The target is an ArnR1-like winged helix-turn-helix domain-containing protein from unclassified Candidatus Bathyarchaeota.

Target sequence: MREDIPISERVLQTLHNLCATAPDLARRSEELARFLQLDMAEVERILEEYGCEGYVECYTNAEGGKRFYLTGKGIIKVCALFT

Starting antibody Fv, numbered sequentially along each chain: VH: EVQLVQSGAEVKKPGDSLKISCKGSGYTFTDDDIGWVRQKPGKGLEWMGIIEPSFGGTRYSPSSLGQVSISVDKSISTAYLQWSSLKASDTAMYYCARLEKLPNDLGNGRYIAYWGQGTLVTVSS VL: QSVLTQPPSVSAAPGQKVTISCSGSNSKFGSLAVSWYQQLPETAPKLLIYENNKRPSGIPDRFSGSKSGTSATLGITGLQTGDEADYYCGTAVSFSTNPVFGTGTKVTVL

All structures and binding outcomes described here are computed predictions, not laboratory measurements.

The first candidate combines VH K101T in CDR-H3 with VL F95L in CDR-L3 and ranks lower than the starting design. Neither antibody is placed on the target with confidence, so contacts cannot explain the difference.

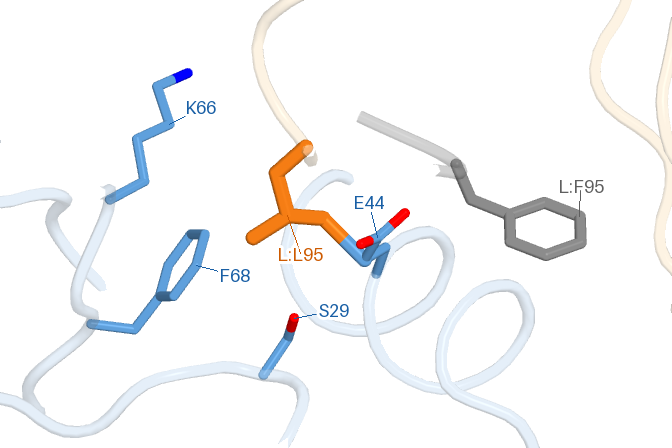
VL F95L near target Glu44, Lys66 and Phe68, with the old binder laid onto the new pose, the old side chain gray, the new one orange and target residues blue. Dashes in these pictures mark polar contacts in a single prediction; the text counts only contacts that most of the models share.

VH E52H, in CDR-H2, scores above the starting design. The model now settles on a pose, with VH His52 resting against target Pro23. A ring plausibly suits proline better than a carboxylate does, especially beside the acidic target Asp24. This candidate becomes the parent sequence.

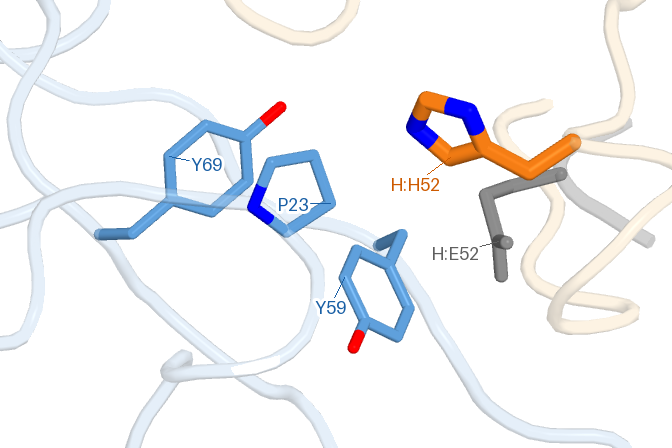
VH E52H with target Pro23, Tyr59 and Tyr69.

With VL S96N, predicted binding is weaker. VL Ser96 lies against target Gly51 and Glu57, whereas the asparagine variant has no reliable pose. The larger side chain may fit poorly in this version of CDR-L3, and the edit is dropped.

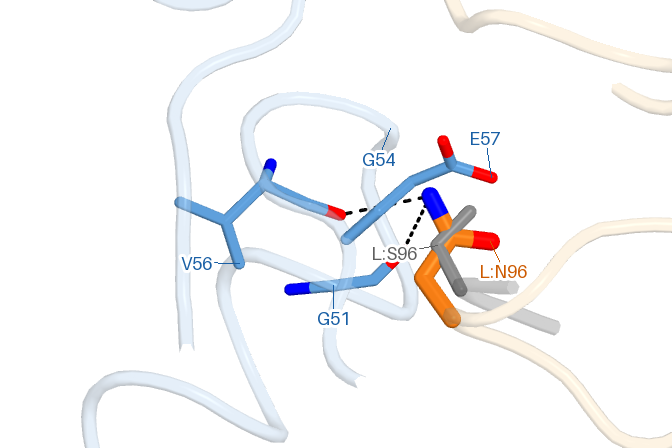
VL S96N with target Gly51, Gly54, Val56 and Glu57.

When VH F55T is paired with VL T97N, the modelled interface improves. VH Thr55 keeps the phenylalanine's contacts with target Pro23 and Asp24 and adds Tyr59, while VL Asn97 gives up the threonine's contact with target Cys52. Elsewhere, VH His52 gains a hydrogen bond to target Tyr69, VL Phe95 meets target Cys58, and VH Leu106 stops packing against target Gly72. A smaller residue at VH 55 may let CDR-H2 seat more closely, but neither edit is isolated. Both are carried forward.

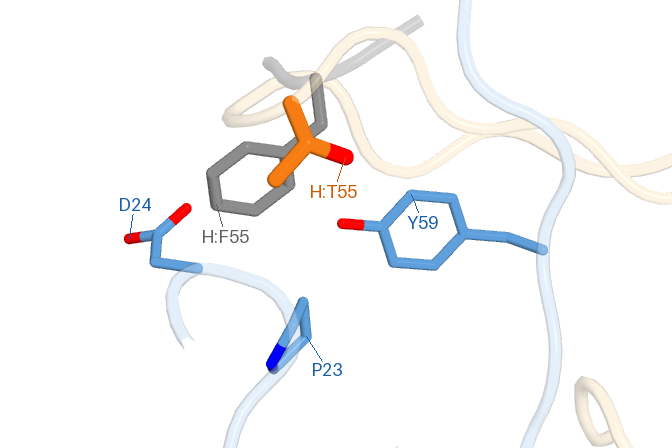
VH F55T with target Pro23, Asp24 and Tyr59.

VH L106I with VL S96N scores far below the parent sequence. VH Leu106 forms main-chain hydrogen bonds with target Gly72 and Lys73 and leans on Lys73, while VL Ser96 touches target Gly51 and Glu57. The candidate cannot be docked reliably, and either edit could be responsible.

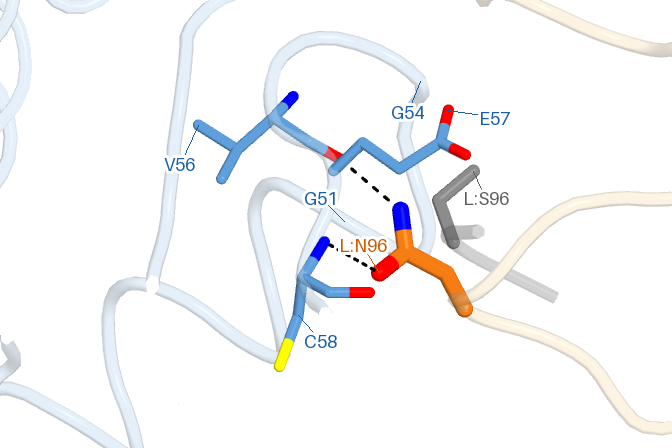
VL S96N with target Gly51, Val56, Glu57 and Cys58.

Combining VH L106I with VH N108G also ranks far lower. The pose again becomes uncertain. Glycine removes the amide side chain of VH Asn108, a residue that hydrogen-bonds to target Glu57 and lies against Thr71. Isoleucine, branched next to the main chain, may disturb the backbone pairing at VH 106, though it is not tested alone.

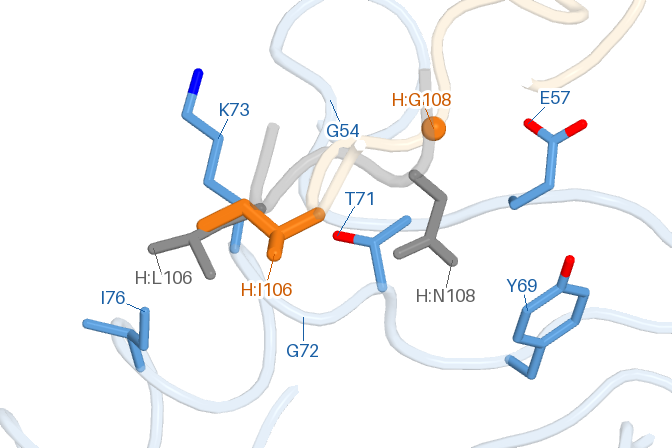
VH L106I and N108G with target Glu57, Thr71, Gly72 and Lys73.

For VL S96N together with VL N98P, predicted binding is stronger. VL Asn96 retains the serine's contacts with target Gly51 and Glu57 and adds hydrogen bonds to Glu48 and the Cys58 backbone. VL Asn97 now bonds to the target Gly51 backbone and touches Cys52, although VL Phe95 loses its main-chain bond with target Cys58. VL 98 makes no lasting contact before or after, so proline may act by shaping the loop. Since S96N alone lowered an earlier parent's rank, its value appears to depend on context. Both edits enter the parent sequence.

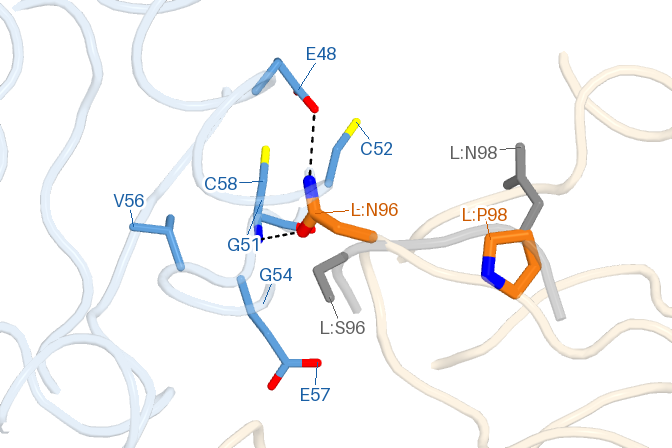
VL S96N and N98P with target Glu48, Gly51, Cys52, Glu57 and Cys58.

The modelled interface deteriorates sharply with VL N96F. The ring spreads over target Glu48, Gly51, Val56, Glu57, Cys58 and Phe68, and the residue's backbone bonds to Glu57, but the asparagine's hydrogen bonds are gone. So are those from VH His52 to target Tyr69 and VH Asn108 to target Glu57. Broader packing apparently cannot replace this polar network.

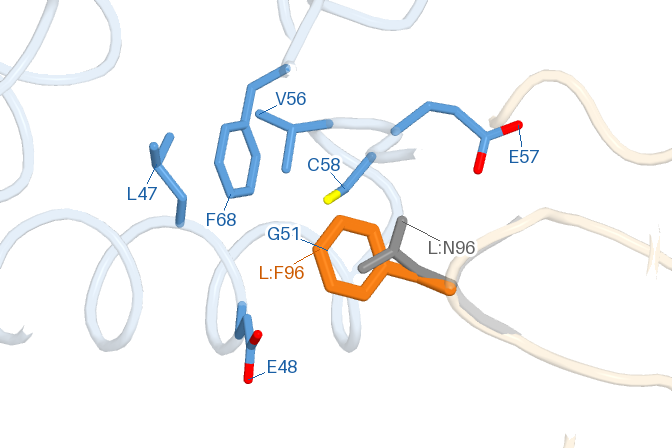
VL N96F with target Glu48, Gly51, Val56, Glu57, Cys58 and Phe68.

A candidate carrying VH G107N and VL N96S scores below the parent sequence. VH 107 only grazes the target around Gly54, Thr71 and Lys73 in either form. VL Ser96 still bonds to the target Cys58 backbone but no longer to Glu48. New hydrogen bonds form, including VL Ser94 to target Glu57, yet VH His52 loses target Tyr59 and Tyr69, and VH Thr55 loses target Pro23. These losses may outweigh the gains.

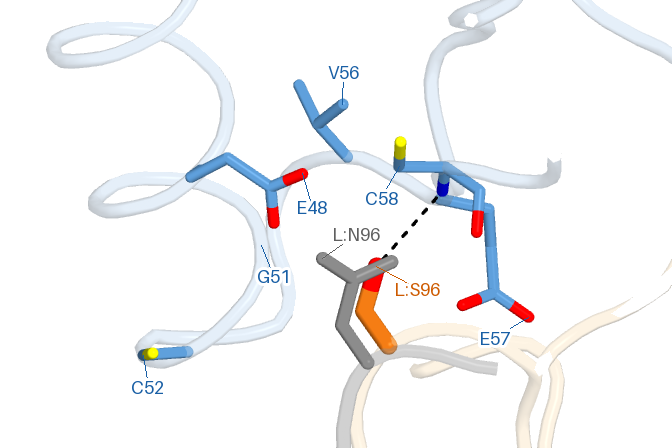
VL N96S with target Glu48, Gly51, Glu57 and Cys58.

Predicted binding is much weaker for VH R59S with VL F95L. Serine forfeits the arginine's salt bridge to target Glu48 and its contact with Cys58. VL Leu95 keeps target Glu57 and Tyr59 but, unlike phenylalanine, misses Cys58. VL Asn96 also loses its bond to target Glu48, and VH His52 parts from both target tyrosines. Either edit could contribute.

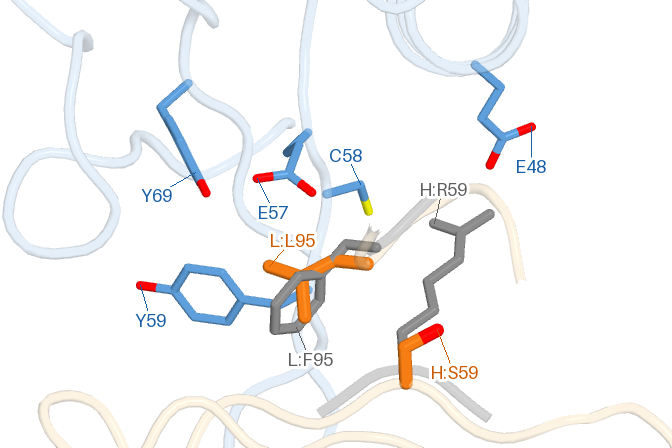
VL F95L and VH R59S with target Glu48, Glu57, Cys58 and Tyr59.

VH T58F leaves the ranking essentially unchanged. Main-chain pairing with target Thr60 survives, while the threonine's additional hydrogen bond is exchanged for packing against Thr60 and Asn61, and VL Phe95 slips off target Cys58. The backbone seems to matter more than the side chain here. The parent sequence keeps threonine.

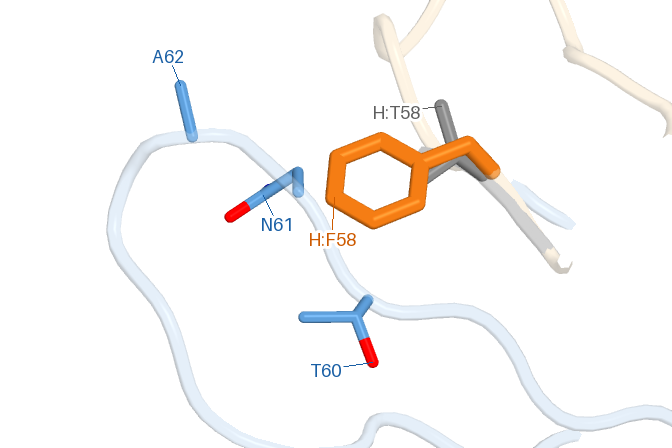
VH T58F with target Thr60, Asn61 and Ala62.

VH S54K alongside VL F95I ranks far lower. VH Ser54 hydrogen-bonds to target Asp24, whereas lysine only brushes it despite the complementary charge. VL Ile95, like leucine, holds target Glu57 and Tyr59 but not Cys58, and VH His52 again loses its bond to target Tyr69. The aromatic ring may fill this site better, though the edits are not separated.

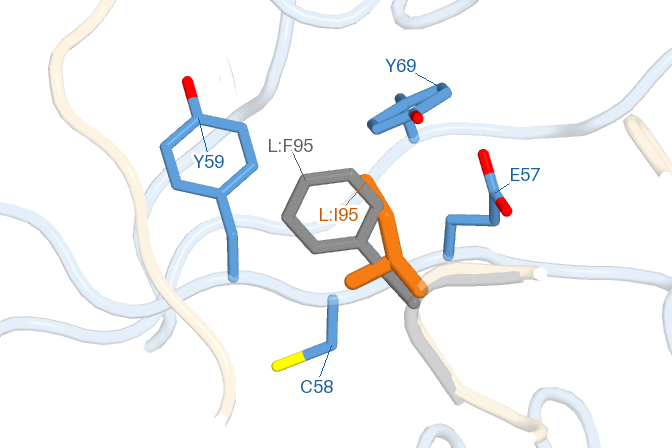
VL F95I with target Glu57, Cys58, Tyr59 and Tyr69.

With VH S54T, the candidate scores about level with the parent sequence and is not adopted. Threonine makes no persistent target contact, so the serine's bond to target Asp24 appears dispensable. Losing that bond is therefore unlikely to explain the previous candidate's fall.

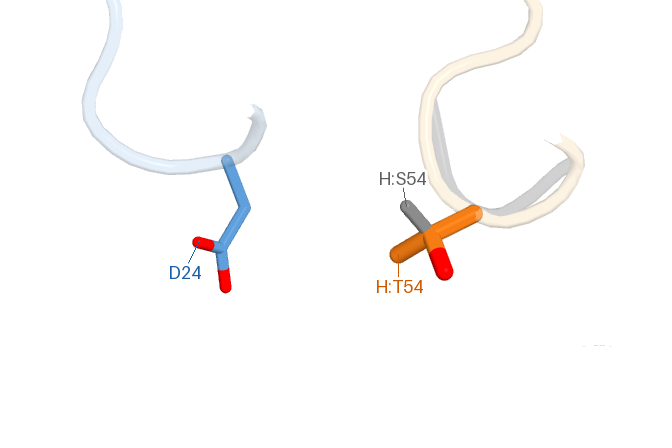
VH S54T with target Asp24.

VH L106H and VL F95H together make the modelled interface deteriorate severely. Polar rings replace the hydrophobic side chains that lie against target Gly72 and Lys73 (VH Leu106) and target Glu57, Cys58 and Tyr59 (VL Phe95). No dependable pose remains to show which edit matters more.

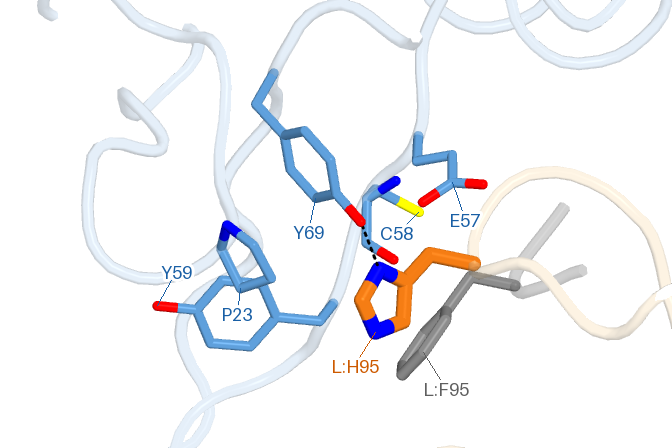
VL F95H with target Glu57, Cys58 and Tyr59.

On its own, VH R59Y scores below the parent sequence. Tyrosine preserves the contact with target Cys58 but cannot form the salt bridge to Glu48. VL Asn96 also loses its bond to that glutamate while gaining one to the target Gly51 backbone, and VH Thr55 and VL Phe95 lose some packing. Together with the serine variant, this suggests that positive charge at VH 59 helps organize the site.

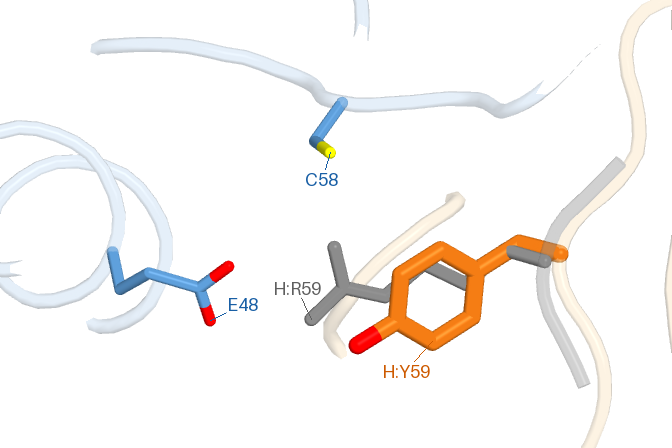
VH R59Y with target Glu48 and Cys58.

Pairing VH G57T with VH L106H gives far weaker predicted binding. VH Gly57 only skims target Tyr59 and Thr60 and may leave little room for a side chain, but the candidate's pose is too uncertain to tell. Every replacement of VH Leu106 has coincided with an unresolved pose, although always alongside another edit.

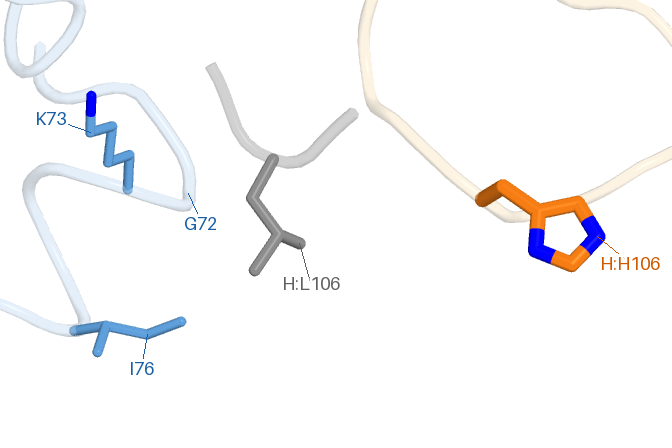
VH L106H with target Gly72, Lys73 and Ile76, the variant laid onto the earlier design's pose.

The best design carries VH E52H and F55T with VL S96N, T97N and N98P. It ranks far higher than the starting design and has a confidently predicted interface.

Its sequence is: VH: EVQLVQSGAEVKKPGDSLKISCKGSGYTFTDDDIGWVRQKPGKGLEWMGIIHPSTGGTRYSPSSLGQVSISVDKSISTAYLQWSSLKASDTAMYYCARLEKLPNDLGNGRYIAYWGQGTLVTVSS VL: QSVLTQPPSVSAAPGQKVTISCSGSNSKFGSLAVSWYQQLPETAPKLLIYENNKRPSGIPDRFSGSKSGTSATLGITGLQTGDEADYYCGTAVSFNNPPVFGTGTKVTVL

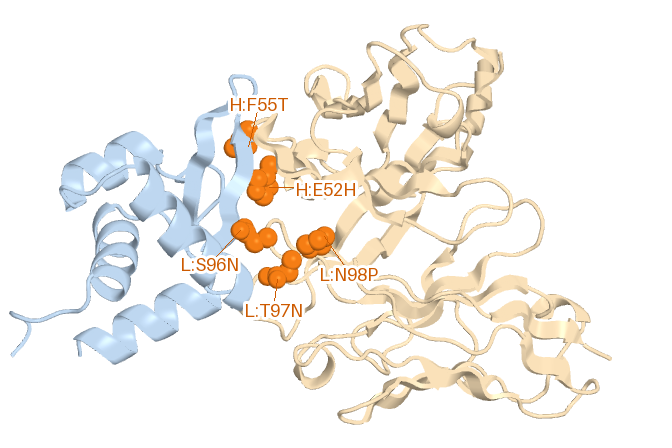
The whole final complex, with the target pale blue, the binder pale orange and side chains that differ from the start as orange spheres.

The predictions favor a binder that meets the target's acidic residues with positive charges and hydrogen-bond donors. VH Arg59 and VL Asn96 engage target Glu48, while VH Asn108 and Arg110 engage target Glu57. VL Asn96 is favored in a loop that also carries Asn97 and Pro98, with VL Asn97 and Lys28 bonding to the target backbone at Gly51 and Cys52, respectively. Around target Pro23, Tyr59 and Tyr69, the preferred combination is histidine at VH 52, a compact threonine at VH 55 and phenylalanine at VL 95. Main-chain pairing joins VH 58 to target Thr60 and VH Leu106 to target Gly72 and Lys73.

VH 58 tolerates phenylalanine, and VH 54 tolerates threonine. The predictions argue against a bulky aromatic at VL 96 and against removing the charge at VH 59. On the less direct evidence of paired edits, they also discourage replacing VH Leu106 or VL Phe95.